# Fitting a nanobody to the strands and loops of a DUF5619 domain

The site on this bacterial DUF5619 domain-containing protein posed a problem of mixed chemistry. Its strands exposed methionine, leucine and tyrosine, while serines and aspartates lay close by. A binder had to cover the greasy surface and also compensate any polar groups it cut off from water.

Variants of a nanobody were ranked in turn, each against the running best. All structures here were computed rather than measured, and every statement about binding is a prediction drawn from a modelled interface.

Target sequence: MTLYHIHLVMARNKEFPEGNVHRGYDIHAPLDADGHLDKAAWEKSPSSSTVMRFWDGERSALGYLVHHPKGGWAFDYDPADADDDETGFRLSSHIFKQGEYISIRDHGEDELHTFVIDAVTQVN

Starting nanobody: EVQLVESGGGLVQPGGSLTLSCAASGSTSGINIMAWYRQAPGKKRELVAGITIEGIPNYMDSVKGRFTISRDNAKNSVYLQMNSLRAEDTAVYYCAAMQLDDSGSRSYYWGQGTLVTVSS

Structure prediction before any mutation:
Amino acid sequence: MTLYHIHLVMARNKEFPEGNVHRGYDIHAPLDADGHLDKAAWEKSPSSSTVMRFWDGERSALGYLVHHPKGGWAFDYDPADADDDETGFRLSSHIFKQGEYISIRDHGEDELHTFVIDAVTQVN
Amino acid sequence: EVQLVESGGGLVQPGGSLTLSCAASGSTSGINIMAWYRQAPGKKRELVAGITIEGIPNYMDSVKGRFTISRDNAKNSVYLQMNSLRAEDTAVYYCAAMQLDDSGSRSYYWGQGTLVTVSS
């Protein structure tokens, strides 16, 4: 299975006018030829697709990238990390390419944040 | 049930190196992600590094380039090579494992911890 490392960093916003490279996500996931998340490849080995949230070093979490039939893609973290899982974002139509923007809802804070794709690198 | 046992902690001078080991035993089928967390006195436990069964690592930025996570699937073991140690790396280091059963239910397991002290 071909996995890609997708590095997201917080985009410019009111709180961080120049963005924040210390807040974001490291995602490992299969991508198809068009740069979309490859659901068929994911279904063959769901546990190989992972996400690490980094958040100024204190709200880091590691878990799985999962697909829900009606809800699309979500981040499914360890509940023992004191926060609930991040759900309710959609990535199925997104092209994962350096410089593109995506928005992710942090269920624990119930807040929508925008990230820039800083790098997309094949890892195997 | 899964049990995790860490070893390799100790006292080391700044700039030194140390290797932590963690062995999983019991009902280990379905373990995929294994990880190291650490907790310094008065602070919350934080992720240090994780690794998938395929060997794909993730690192916290503060340890990238200094720490290397690896695993031996035949031994159900995960290792953390720590180089260029600093005083701020002083903490109890915990091994963690994430297990998925056949129904998709997740279980998390934690070791008892091994102390790393970086001091002159």
């Amino acid at each position: 299975m071909t996995l890609y490392h997708i590095h997201l960093v917080m985009a410019r916003n009111k709180e961080f006018p120049e963005g924040n490279v210390h807040r974001g996500y490291d995602i490992h996931a299969p991508l198809d030829a068009d740069g979309h998340l490859d659901k068929a490849a994911w279904e063959k080995s769901p546990s190989s697709s992972t996400v690490m949230r980094f958040w100024d070093g204190e709200r880091s979490a590691l878990g799985y990238l999962v697909h829900h039939p009606k809800g699309g893609w979500a981040f499914d973290y360890d509940p023992a990390d004191a926060d609930d899982d991040e759900t309710g974002f959609r990535l199925s139509s997104h092209i994962f390419k350096q410089g593109e923007y995506i928005s992710i809802r942090d269920h624990g804070e119930d807040e929508l944040h925008t990230f820039v794709i800083d790098a997309v690198t094949q890892v195997n | 049930e899964v049990q995790l046992v860490e070893s390799g902690g100790g006292l080391v001078q700044p700039g030194g190196s140390l290797t932590l080991s963690c062995a999983a035993s019991g009902s280990t089928s379905g373990i995929n992600i294994m990880a190291w967390y650490r907790q310094a006195p008065g602070k919350k436990r934080e992720l240090v590094a994780g690794i998938t069964i395929e060997g794909i690592p993730n690192y916290m930025d503060s340890v990238k380039g200094r720490f290397t996570i690896s695993r031996d699937n035949a031994k159900n073991s995960v290792y953390l090579q720590m180089n260029s140690l600093r005083a701020e790396d002083t903490a109890v280091y915990y091994c963690a494992a994430m297990q998925l059963d056949d129904s998709g239910s997740r279980s998390y397991y934690w070791g008892q911890g091994t102390l790393v002290t970086v001091s002159s």

Numbering runs sequentially along each chain, without an antibody scheme. CDR1, CDR2 and CDR3 are the nanobody's variable loops, and all changes were made in the nanobody.

## CDR3 and the acidic patch

Trial 1 combined Arg106Tyr and Tyr108Glu in CDR3, and predicted affinity stayed about the same. Tyr106 gave up the arginine's salt bridges to target Asp76 and Asp85, kept its hydrogen bond to the target's Tyr77 backbone, and reached target Tyr64 and Pro79. Glu108 lost a hydrogen bond to the backbone of target Asp78 and put a like charge near that residue. Gains and losses may have cancelled, and the start remained the running best.

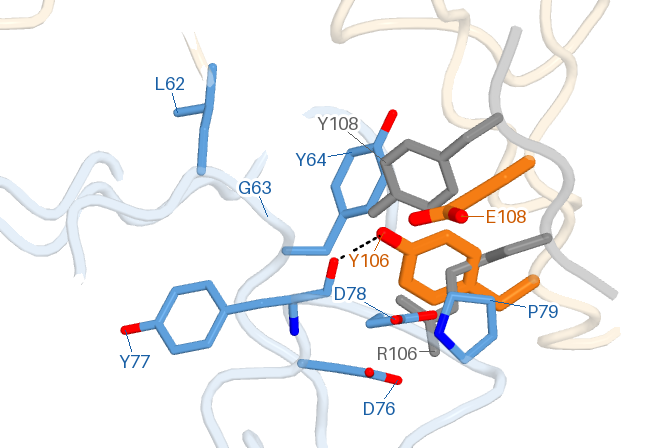
Arg106Tyr and Tyr108Glu near target Tyr64 and Asp76 to Pro79, with old side chains gray, new ones orange and target residues blue. The close-ups each come from a single predicted structure, whose polar contacts are dashed; the text goes by what most predictions agree on, which may be fewer bonds.

## CDR1 and CDR2 over the helix and strands

Trial 2, Glu54Asp in CDR2, left predicted binding essentially unchanged and was not kept. The glutamate had hydrogen bonded to Ser48 in the target's helix, whereas the shorter aspartate only grazed it. That bond probably contributed little, although contacts also shifted elsewhere.

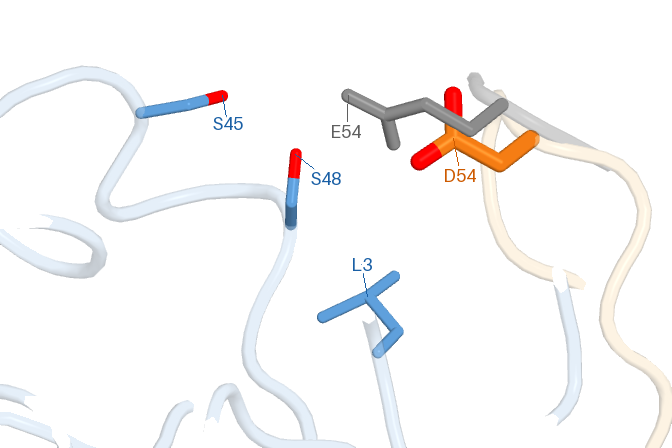
Glu54Asp beside target Leu3, Ser45 and Ser48.

With Ile33Trp in CDR1, the variant in trial 3 was predicted to bind far more weakly. The isoleucine had rested against target Thr50, Leu62, Gly63 and Tyr64. The variant could not be placed reliably, so its contacts are unknown, but the indole ring may have been too bulky for this spot.

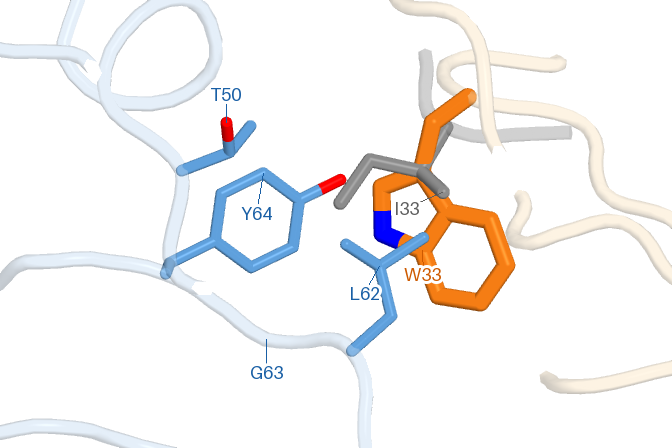
Ile33Trp with target Thr50, Leu62, Gly63 and Tyr64.

Trial 4 changed the neighbouring residue, Asn32Asp, and predicted affinity increased. The asparagine had hydrogen bonded to target Ser47. The aspartate stayed against that serine but bonded to target Tyr64, plausibly because a carboxylate is a good acceptor for a tyrosine hydroxyl. Elsewhere, binder Met60 gained contacts, Leu100 lost them, and Arg106 met target Tyr64 while losing its bridge to Asp85. This variant became the running best.

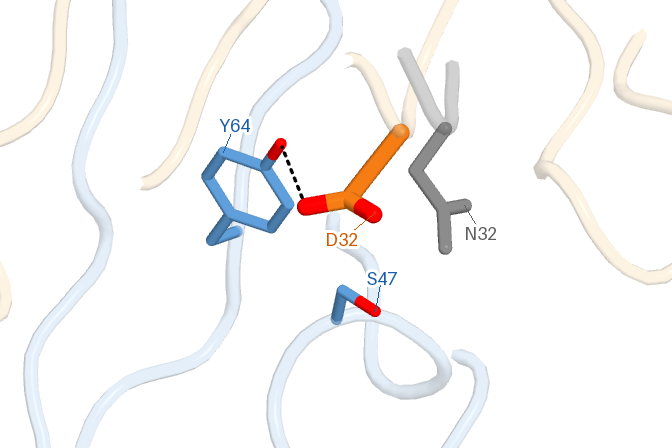
Asn32Asp beside target Ser47 and Tyr64.

## Across the face of the strands

Trial 5 paired Ile56His in CDR2 with Arg106Val and was predicted to weaken binding greatly. Ile56 had touched target His28, and Arg106 had lain against target Tyr64. With no trustworthy model of the new complex, neither change could be singled out.

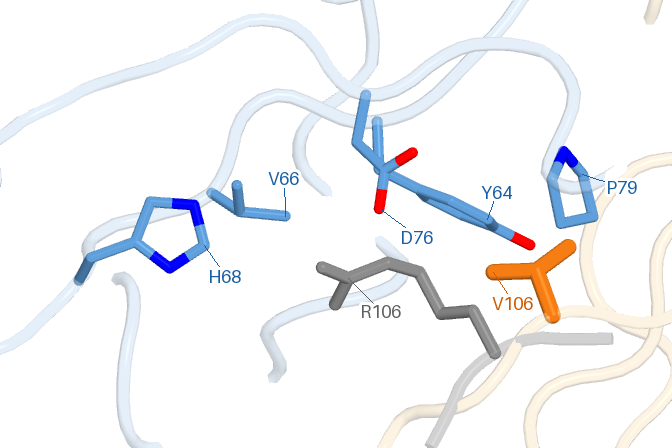
Arg106Val among target Tyr64, Val66, Asp76 and Pro79.

In trial 6, Ile33Val and Tyr108Ala together decreased predicted affinity. Valine still reached target Leu62 and Tyr64 but no longer Thr50 or Gly63, and alanine gave up most of the tyrosine's contact with target Asp78 and Pro79. The smaller side chains probably buried less surface, though their shares of the loss are unknown.

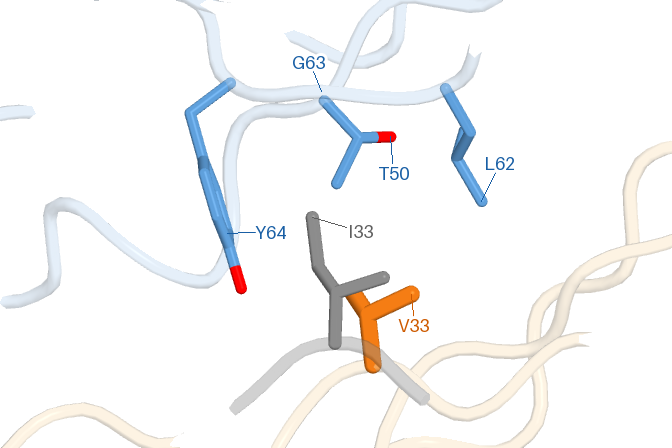
Ile33Val with target Thr50, Leu62, Gly63 and Tyr64.

The variant in trial 7 carried Asn58Phe in CDR2 and was predicted to bind worse. Both side chains lay against target Met52 and Leu62, nonpolar partners that might seem to suit phenylalanine. The contacts did not explain this result.

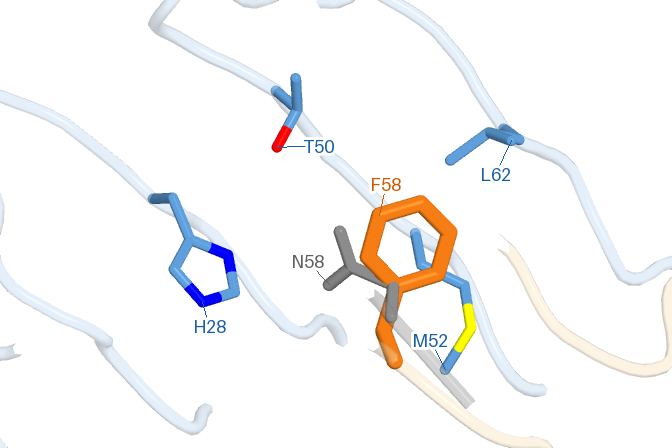
Asn58Phe near target His28, Thr50, Met52 and Leu62.

Trial 8 brought Met98Leu and Arg106Lys into CDR3, and predicted affinity decreased sharply. Leu98 kept the methionine's contact with target Tyr64 but lost Leu62. Lys106 stayed on Tyr64 and added a salt bridge and a hydrogen bond to target Asp76. In the binder's framework, Leu47 lost its backbone bond to target Ser60, and Met60 left target Met52 and Ser60. These losses may have outweighed the new charge pair.

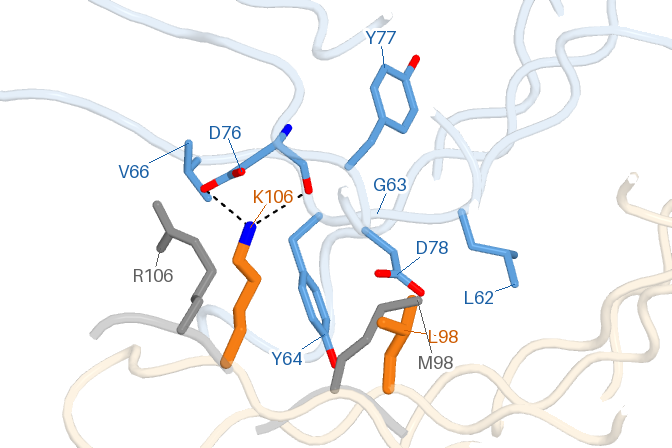
Met98Leu and Arg106Lys with target Leu62, Tyr64 and Asp76.

Trial 9, Arg106Asn, was predicted to strengthen binding. Where arginine had touched only target Tyr64, asparagine also met Pro79 and hydrogen bonded to the Tyr77 backbone. Binder Leu100 settled onto target Pro46, Tyr64 and Val66, suggesting that the compact amide let CDR3 sit more closely. Asn106 joined Asp32 in the running best.

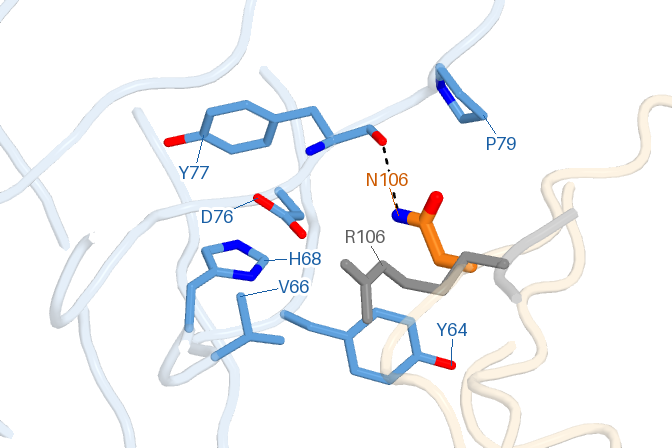
Arg106Asn among target Tyr64, Asp76, Tyr77 and Pro79.

## The CDR2 and CDR3 sides of the site

After Ile56Phe in trial 10, the nanobody was predicted to bind far worse. The isoleucine had only brushed target Leu3, His28 and Val123, and the variant had no dependable placement. Light contact may not have meant room for a ring, a reading also consistent with the histidine in trial 5.

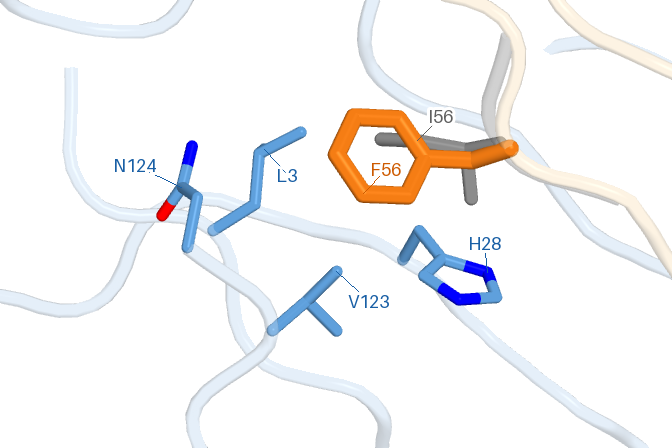
Ile56Phe laid onto the earlier design's pose, near target Leu3, His28 and Val123.

Trial 11 made the change Asn106Gln, and predicted affinity decreased greatly. Glutamine retained the contact with target Tyr64 and the bond to the Tyr77 backbone but lost Pro79, while binder Leu100 lost target Val66. The extra methylene may have displaced the loop, although such modest differences hardly explained so large a drop.

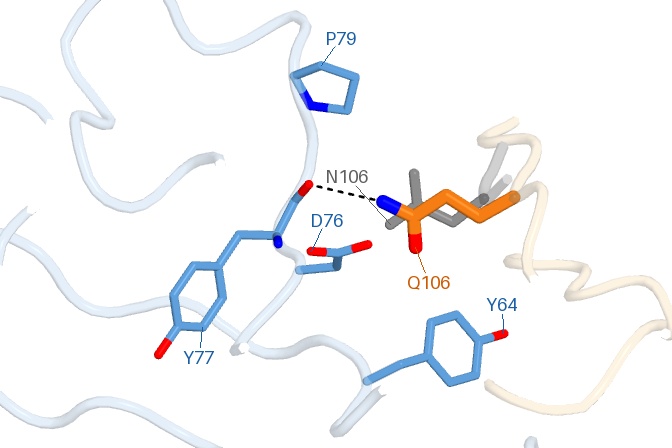
Asn106Gln beside target Tyr64, Asp76, Tyr77 and Pro79.

Gly50Asn in CDR2 and Gly104Ser in CDR3, combined in trial 12, were predicted to weaken binding severely. The glycines had just skimmed target Leu62 and Asp76, respectively, and the new complex could not be modelled with confidence. Glycine permits close approach and unusual backbone angles, and either position might have relied on that.

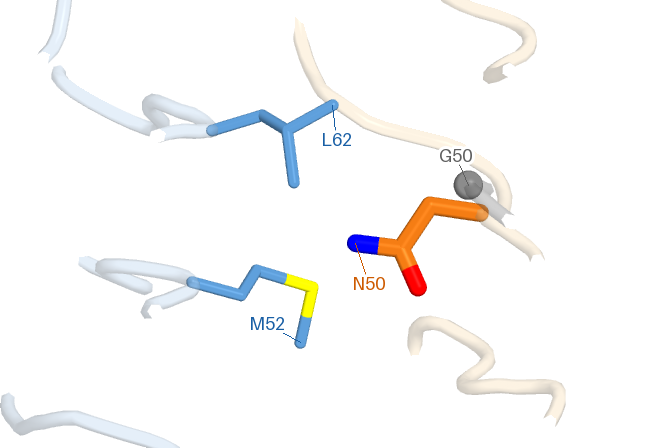
Gly50Asn near target Met52 and Leu62.

## CDR3 around the target's Tyr64

In trial 13, the Asn106Asp variant was predicted to bind more weakly. Aspartate has nearly the shape of asparagine and still touched target Tyr64 and Pro79, but the bond to the Tyr77 backbone disappeared, and binder Leu100 lost target Val66. Likely causes were the missing hydrogen bond donor and a new negative charge close to target Asp76.

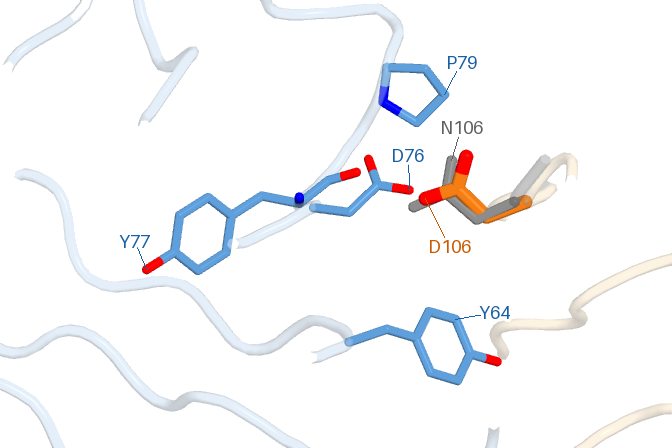
Asn106Asp with target Tyr64, Asp76, Tyr77 and Pro79.

Trial 14, Asn106Ile, brought a large decrease in predicted affinity. No reliable arrangement of the complex emerged. An isoleucine side chain cannot replace the amide's bond to the target's Tyr77 backbone, and its branching near the main chain, shared with the valine of trial 5, may have fitted poorly.

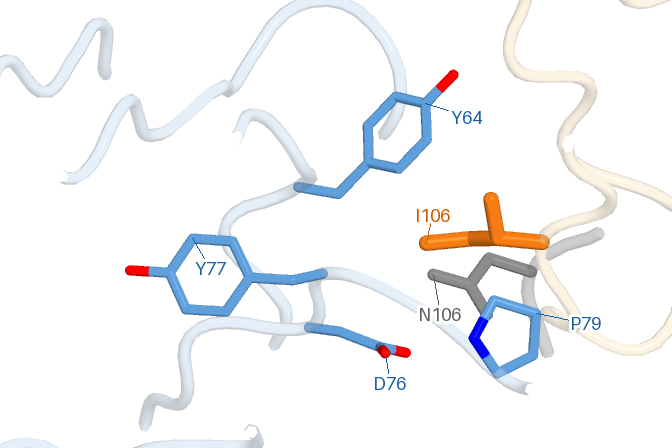
Asn106Ile near target Tyr64, Asp76, Tyr77 and Pro79.

Trial 15 joined Leu100Met with Asn106Trp, and the variant was predicted to bind much worse. Tryptophan spread over target Tyr64 and Asp76 through Pro79, bonding to Asp76 instead of the Tyr77 backbone, while Met100 lost target Val66. Framework Tyr37 and Leu47 also lost hydrogen bonds to the target. Broader local contact may have cost fit elsewhere, but neither change was tested alone.

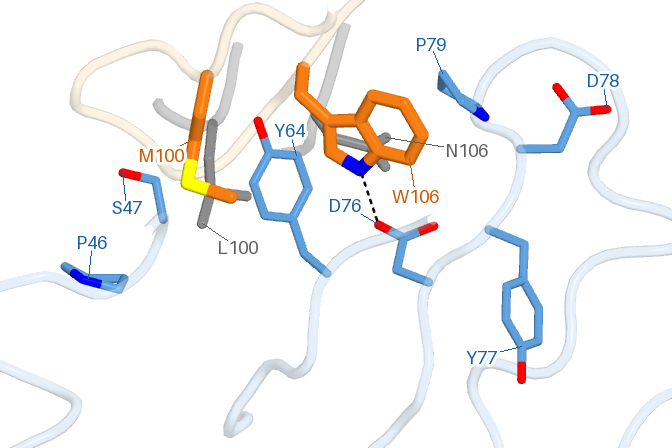
Leu100Met and Asn106Trp with target Pro46, Ser47, Tyr64 and Asp76 to Pro79.

Trial 16 combined Tyr59Phe in CDR2 with Gln99His in CDR3, and the variant was predicted to bind more tightly. Position 59 only grazed target Met52, before and after. Gln99 had scarcely met target Tyr64, whereas His99 and its neighbour Leu100 both formed backbone hydrogen bonds to it. This suggested a better aligned CDR3 main chain, though neither change could be credited alone. Both were carried forward.

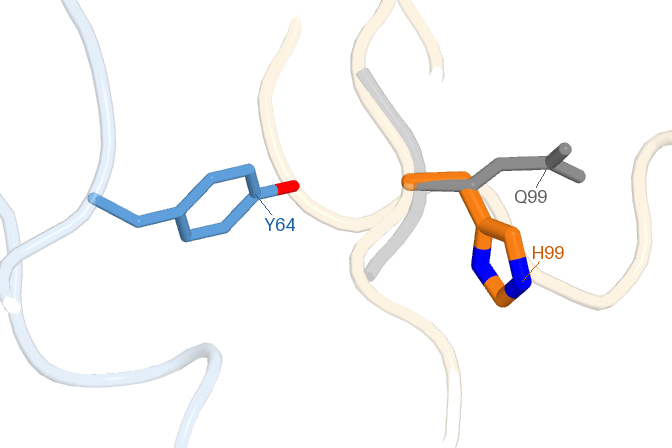
Gln99His beside target Tyr64.

## The whole interface

The best design overall carried Asn32Asp, Tyr59Phe, Gln99His and Arg106Asn. It was predicted to bind far more tightly than the start, and its interface was modelled with confidence.

Final nanobody: EVQLVESGGGLVQPGGSLTLSCAASGSTSGIDIMAWYRQAPGKKRELVAGITIEGIPNFMDSVKGRFTISRDNAKNSVYLQMNSLRAEDTAVYYCAAMHLDDSGSNSYYWGQGTLVTVSS

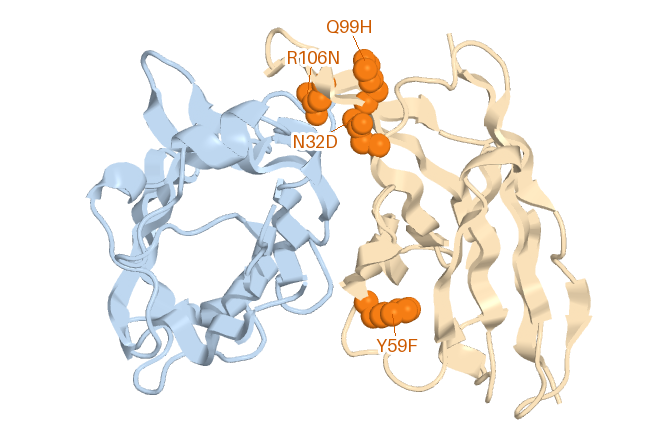
The final complex, with the target pale blue, the binder pale orange and side chains that differ from the start as orange spheres.

The predictions favored a binder organised around target Tyr64, with an aspartate hydrogen bond from position 32, backbone bonds from positions 98 to 100, and nonpolar cover from Ile33, Met98 and Leu100. Framework Tyr37, Leu47 and Met60 extended the interface across target Met52 and Ser60 to Leu62, while binder Tyr108 lay along the target's Tyr77 to Pro79 loop.

At binder position 106, the predictions favored a short, neutral amide able to reach the target's Tyr77 backbone over longer, acidic or branched nonpolar replacements. They disfavored the aromatic rings tried at 33, 56 and 58 and, on the evidence of paired changes only, trimming 33 and 108 or replacing the glycines at 50 and 104.